The target was methionine--tRNA ligase from Bacteria candidate phyla, possibly a single domain of it.

Target sequence: MKPLITYDDFAKLDIRVGTVINCEEKEGSEKLLRLTVDFGEHGMRNILSGIKKWYKPSDLIGKQFVFVFNLAPRKMMGEESEGMILAAEGKKPQPLKPKSKVPPGAPIL

Starting nanobody, numbered sequentially along the chain: QVQLQESGGGLVQPGGSLRLSCAASGSISSLDYVGWYRQPPGKQREWVATIYKSGSTSYADSVKGRFAISRDNAKNTVYLQMNDLKPEDTAVYYCNAKKGKDASWGQGTQVTVSS

The predicted pose of the binder on its target:
């Protein structure tokens, strides 16, 4: 179990719903998909995720998922990723979804 | 930081066409993407269409088959061809572009579809 955190620690996270508007395979990668994600008033972002083994672009485009929005940009195979898709770990990772459609960029409390 | 200027908005009748332009202050071939958002009266800004560095395009369901996004790298301009316009397309249209962590928005151009 990870150490306990305070509410103030949790409150530092900016977690939002985004709509995947495009998805491309990262050039030269066996693992990475490039998600272009609509966050509404916050605009678009490219977010890289290592889920190519289990998911095709058609599985993701047009659907909403949960993202960490204030993760410092990370380089992955020379390309910056501006966030992280949240997924339940398992044999096949399961990206988290809102129960029903919400406005893109909606914050998670 | 890339500066963006939209133009080509106006008043048009239902079924009509307009072409919006988004002129960039730098090379658009180096941008990760250029897209259009719109803000209908009394509503939040919503995504419309995007052209990616690869040249591929994406469209919101509400505009598929009616709108076409394109670019002219020599003129550093992205276009939104809007056909078969409907009253629900009435909005301020904003151009948005990104290069790395630097995002830019234009100031917007008004499109009004009214009989």
């Amino acid at each position: 179990m990870k150490p306990l955190i305070t509410y103030d620690d949790f409150a530092k996270l900016d977690i939002r719903v985004g709509t995947v508007i495009n998805c491309e395979e990262k050039e030269g990668s066996e693992k990475l998909l490039r998600l272009t994600v609509d966050f509404g008033e916050h605009g678009m972002r490219n977010i890289l995720s290592g889920i190519k083994k289990w998911y095709k672009p058609s599985d993701l485009i047009g659907k909403q998922f949960v993202f960490v929005f204030n993760l410092a940009p990370r380089k992955m195979m020379g390309e910056e990723s501006e966030g992280m898709i949240l997924a339940a770990e398992g044999k096949k990772p399961q990206p988290l979804k809102p129960k029903s459609k919400v406005p893109p960029g909606a914050p998670i409390l | 930081q890339v500066q963006l200027q939209e133009s080509g908005g106006g008043l048009v009748q239902p079924g009509g066409s307009l072409r919006l332009s988004c002129a960039a202050s730098g090379s658009i071939s180096s941008l990760d993407y250029v897209g259009w958002y719109r803000q209908p009266p009394g509503k939040q800004r919503e995504w419309v269409a995007t052209i990616y560095k690869s040249g591929s395009t994406s469209y919101a369901d509400s505009v598929k088959g009616r709108f076409a996004i394109s670019r002219d790298n020599a003129k550093n301009t992205v276009y939104l061809q809007m056909n078969d316009l409907k009253p629900e397309d009435t909005a301020v249209y904003y151009c948005n572009a990104k290069k790395g962590k630097d995002a830019s928005w234009g100031q917007g151009t008004q499109v009004t579809v009214s009989s």

All structures and effects on binding below came from structure prediction and are presumably reasonable estimates, but none was measured.

The first design replaced Y with S at position 33, in CDR1 of the nanobody. The tyrosine had rested against target M44 and hydrogen-bonded to its backbone. Predicted binding was greatly reduced. No reliable pose emerged, perhaps because serine was too short either to cover the methionine or to reach the backbone.

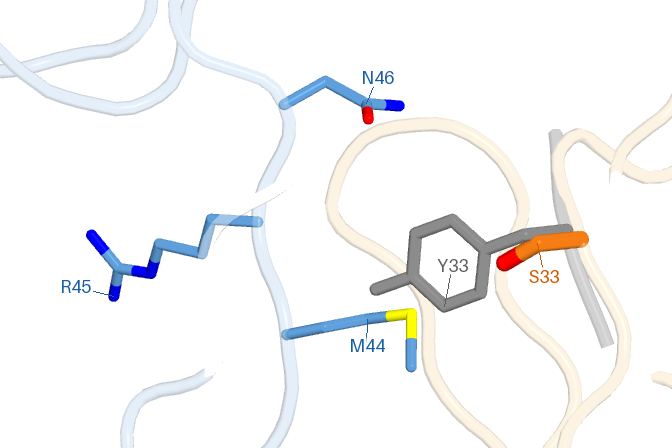
Y to S at position 33 near target M44, R45 and N46, with the old side chain gray, the new one orange and target residues blue. In every panel, a dashed line is a polar contact in that particular model; the text goes by what most predictions agree on, which may be fewer bonds.

The same tyrosine on target M44 was next changed from Y to D at position 33. The calculation disfavored this design. The aspartate hydrogen-bonded to target N46 instead, and binder S54 and S56 lost their bonds to target E24. A new polar contact apparently could not make up for the ring lying on M44.

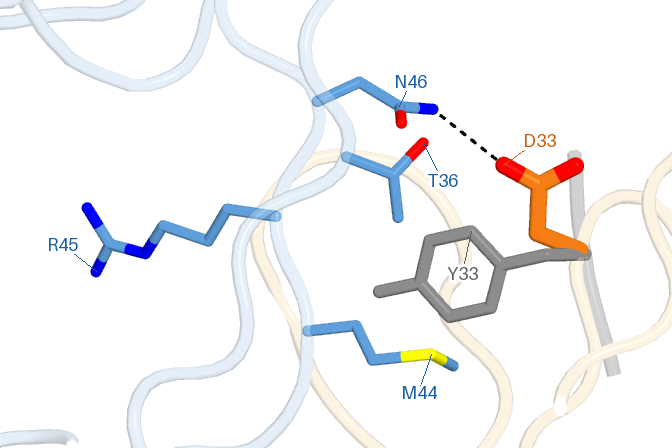
Y to D at position 33, with target T36, M44, R45 and N46.

In CDR2, S to F at position 54 replaced a serine that hydrogen-bonded to target E24. It scored below the parent sequence, which was still the starting nanobody. The phenylalanine found no lasting contact, probably because a nonpolar ring had little to offer a carboxylate.

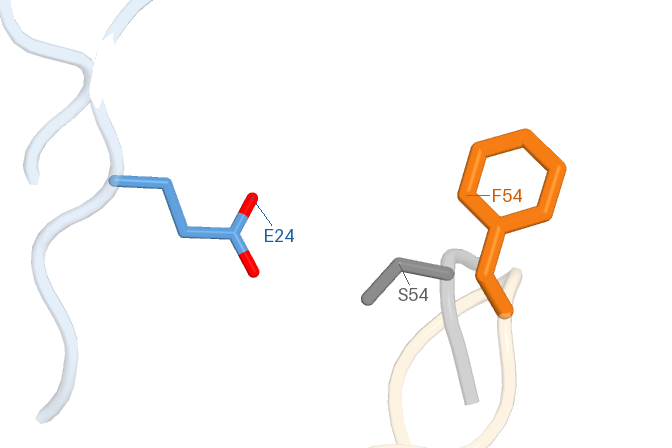
S to F at position 54, beside target E24.

N to R at position 96 altered a CDR3 residue that only grazed target G43 and M44. The modelled interface deteriorated sharply. The complex could not be placed with confidence, so the cause was uncertain, though a long, charged side chain may have crowded this stretch of the target.

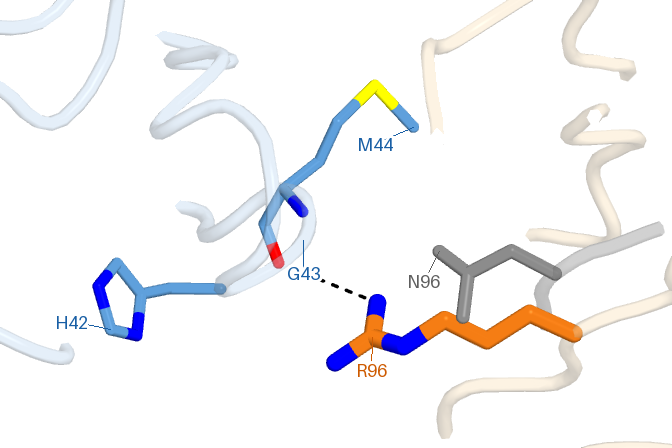
N to R at position 96, with target H42, G43 and M44.

Further along CDR3, K to R at position 101 exchanged a lysine that lay just within reach of target E80 and E82. Predicted binding was essentially unchanged. The arginine leaned on target P73, while binder S54 and S56 lost their bonds to target E24. The gain and losses may have offset each other, and the lysine was retained.

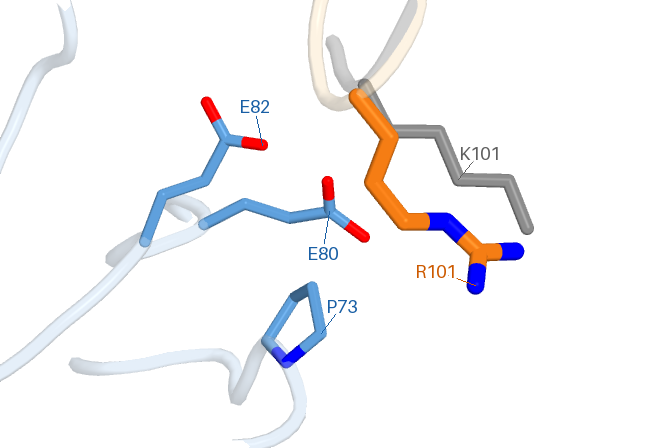
K to R at position 101, with target P73, E80 and E82.

The replacement of K with N at position 98, also in CDR3, removed a salt bridge to target E82. The calculation favored it, and it became the parent sequence. The asparagine itself only brushed target M44, but the framework gained contacts with target E41: a salt bridge from binder R45 and a backbone hydrogen bond from binder W105. Binder S56 lost its bond to target E24. The shorter, neutral side chain may have let the framework settle closer to E41.

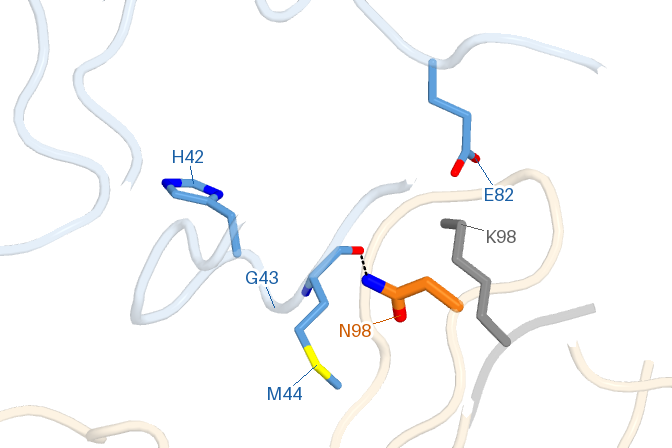
K to N at position 98, with target H42, G43, M44 and E82.

On this new parent, Y to K at position 52 replaced a CDR2 ring that lay against target N22 and T36. The design scored far below the parent sequence. Lysine touched and hydrogen-bonded to T36 but no longer covered N22. Binder Y33 and Q44 picked up contacts, but binder Y37 came away from target G40 and G43, binder R45 lost a hydrogen bond to target E41, and binder D32 approached the like-charged target E82. Losing the flat ring seemed to have shifted the whole interface.

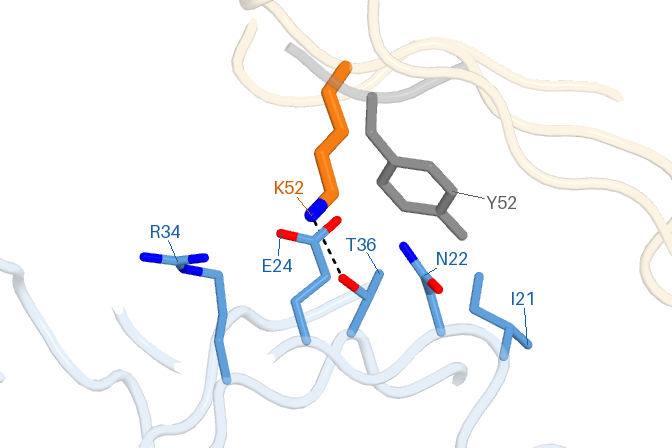
Y to K at position 52, with target I21, N22, E24, R34 and T36.

Y to F at position 52 removed only the hydroxyl from that ring on target N22 and T36. This was predicted to be harmless, with no clear gain, and the tyrosine stayed. Phenylalanine kept both contacts and also reached target I21, suggesting that the ring mattered more than its hydroxyl.

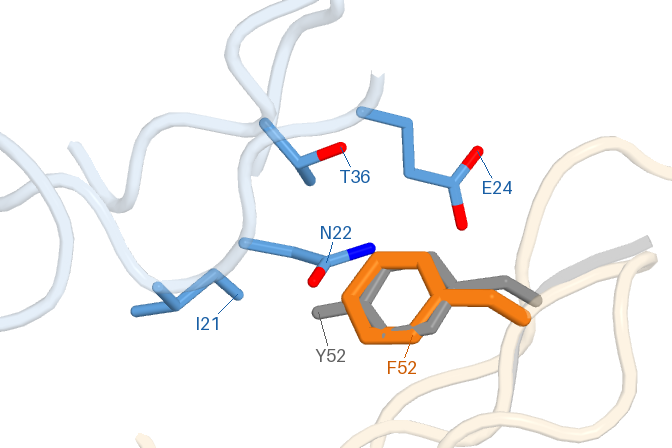
Y to F at position 52, with target I21, N22, E24 and T36.

In CDR3, A to L at position 103 enlarged a side chain that sat against target H42. Predicted binding fell steeply. Leucine still touched H42, and binder K101 met target P73, but binder R45 lost its salt bridge and hydrogen bond to target E41, and binder S54 lost its bond to target E24. A branched, nonpolar group held against H42 may have pushed the framework off the neighboring E41.

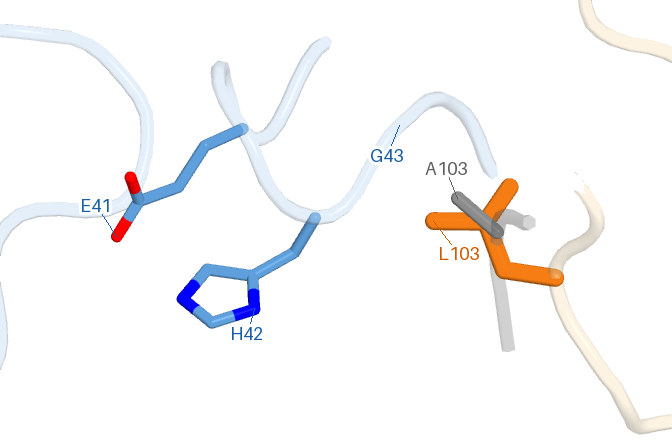
A to L at position 103, with target E41, H42 and G43.

Another design changed the same alanine beside target H42, this time A to H at position 103. The modelled interface improved, and the histidine joined N98 in the parent sequence. It lay against target E82 and hydrogen-bonded to it. Binder Y33 gained contact with target T36, binder Q44 with target E41, and binder Y37 bonded to the backbone of target M44. In exchange, Y37 lost its packing on target D38 and binder W105 its bond to E41. Unlike leucine, histidine had a polar ring suited to E82, which probably let its bulk sit away from H42.

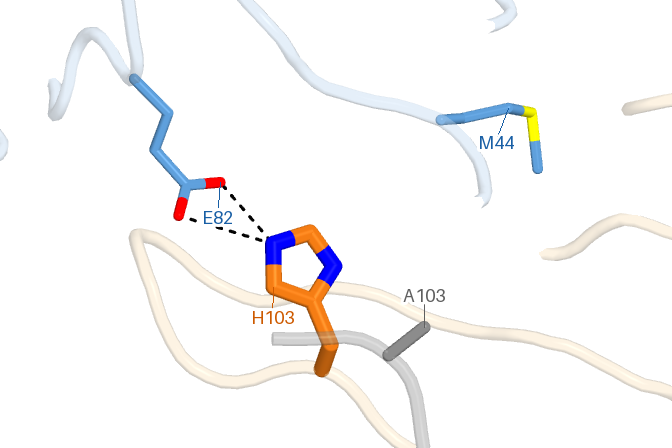
A to H at position 103, with target M44 and E82 and the old binder laid onto the new pose.

G to I at position 35 added a side chain in CDR1 where the glycine had made only faint contact with target M44. It was strongly disfavored by the calculation. No dependable pose was found. Isoleucine may have filled the space that M44 occupied among binder Y33, Y37 and T50.

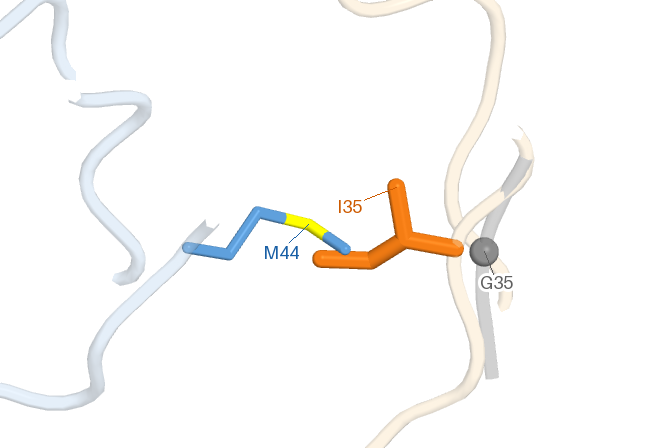
G to I at position 35 beside target M44, with the variant laid onto the earlier design's pose.

K to F at position 101 replaced a lysine that by then rested on target P73. The replacement was predicted to be harmful. Phenylalanine spread over target P73, R74, E80 and E82, and binder Y37 regained its packing on target D38, so the contacts did not explain the result. Since arginine had been tolerated earlier, positive charge near the glutamates may have been worth more than extra packing.

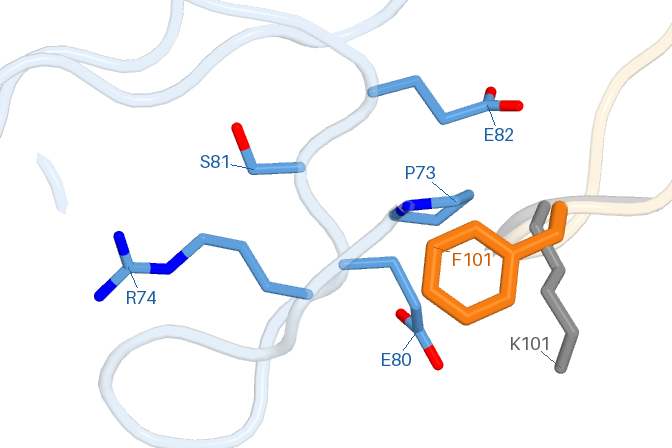
K to F at position 101, with target P73, R74, E80, S81 and E82.

Y to T at position 52 put a small, branched residue in place of the ring on target N22 and T36. Predicted binding was much reduced. Threonine reached only N22, while binder Y33 lost contact with target N46 and binder K101 with target P73. Together with the lysine and phenylalanine designs, this pointed to a need for an aromatic ring spanning N22 and T36.

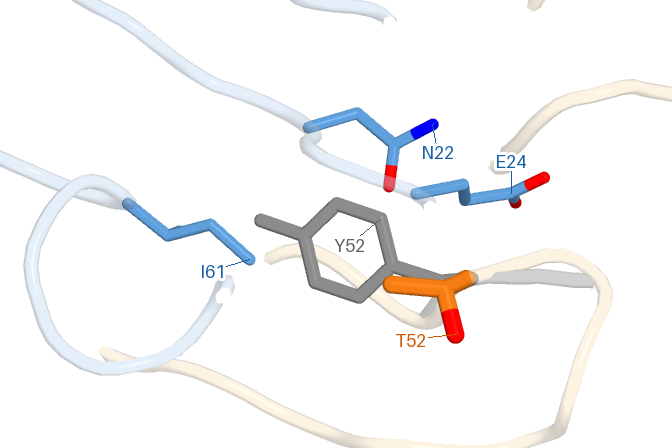
Y to T at position 52, with target N22, E24 and I61 and the old binder laid onto the new pose.

In CDR1, D to E at position 32 lengthened an acidic residue that had scarcely reached target N46. This design scored below the parent sequence. The glutamate packed against N46 and formed a salt bridge with target R34, but also came close to the negative target E79. Binder Y33, Y37 and H103 made new contacts, yet H103 lost its packing on target E82 and binder R45 its bond to the backbone of target E41. Repulsion and these losses plausibly outweighed the salt bridge.

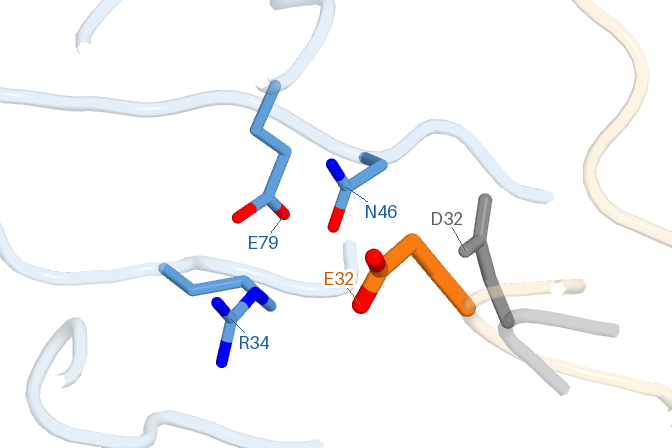
D to E at position 32, with target R34, N46 and E79.

N to Y at position 98 introduced a large ring where the asparagine now just skimmed target E82. The modelled interface deteriorated severely. The prediction gave no trustworthy pose, but as asparagine had also scored above lysine, the position seemed to suit a compact side chain.

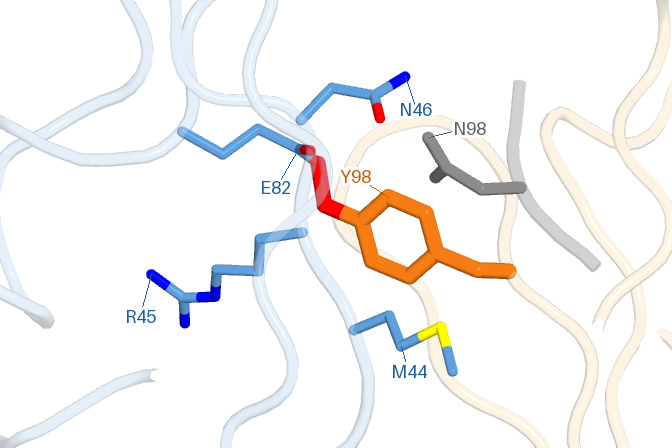
N to Y at position 98, with target M44, R45, N46 and E82.

Y to S at position 33 was tried again in the current parent sequence, where the tyrosine covered target T36, M44 and N46 and bonded to the M44 backbone. It scored far below that parent. Once more no reliable pose emerged, suggesting that the CDR3 replacements had not eased the dependence on this tyrosine.

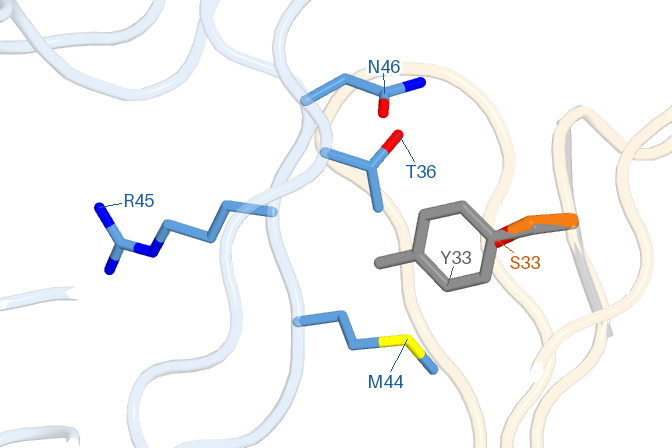
Y to S at position 33, with target T36, M44, R45 and N46 and the variant laid onto the earlier design's pose.

The best design carried K to N at position 98 and A to H at position 103. It scored far above the starting nanobody, and its interface was predicted with confidence.

Final sequence: QVQLQESGGGLVQPGGSLRLSCAASGSISSLDYVGWYRQPPGKQREWVATIYKSGSTSYADSVKGRFAISRDNAKNTVYLQMNDLKPEDTAVYYCNANKGKDHSWGQGTQVTVSS

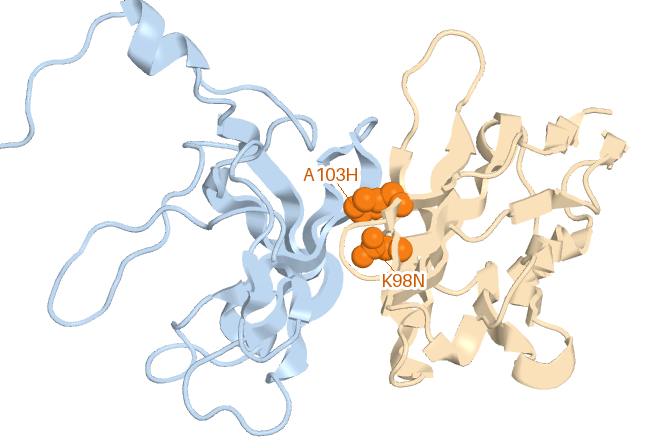
The whole final complex, with the target pale blue, the binder pale orange and the side chains that differ from the start as orange spheres.

Overall, the predictions favored a binder that surrounded target M44 with Y33, Y37 and T50, with both tyrosines also bonding to the target backbone. They favored an aromatic ring, Y or F, at binder position 52 over target N22 and T36, and a small hydrogen-bonding residue at 54 for target E24. In CDR3, they preferred a compact, neutral residue at 98, a positive one at 101, and histidine at 103 facing target E82. Other contacts were modelled but never tested by replacement: binder Y37 and W47 at target D38, binder W47 and S58 at target I21, binder Q44 and R45 at target E41, and binder W105 at target G43.

The calculation disfavored losing the ring at binder position 33 or 52, adding bulk at 35, 96 or 98, lengthening the acid at 32, and placing large nonpolar residues at 54, 101 or 103. An added salt bridge or wider packing did not by itself improve predicted binding, and both favored replacements came with new framework contacts along the target stretch from E41 to M44.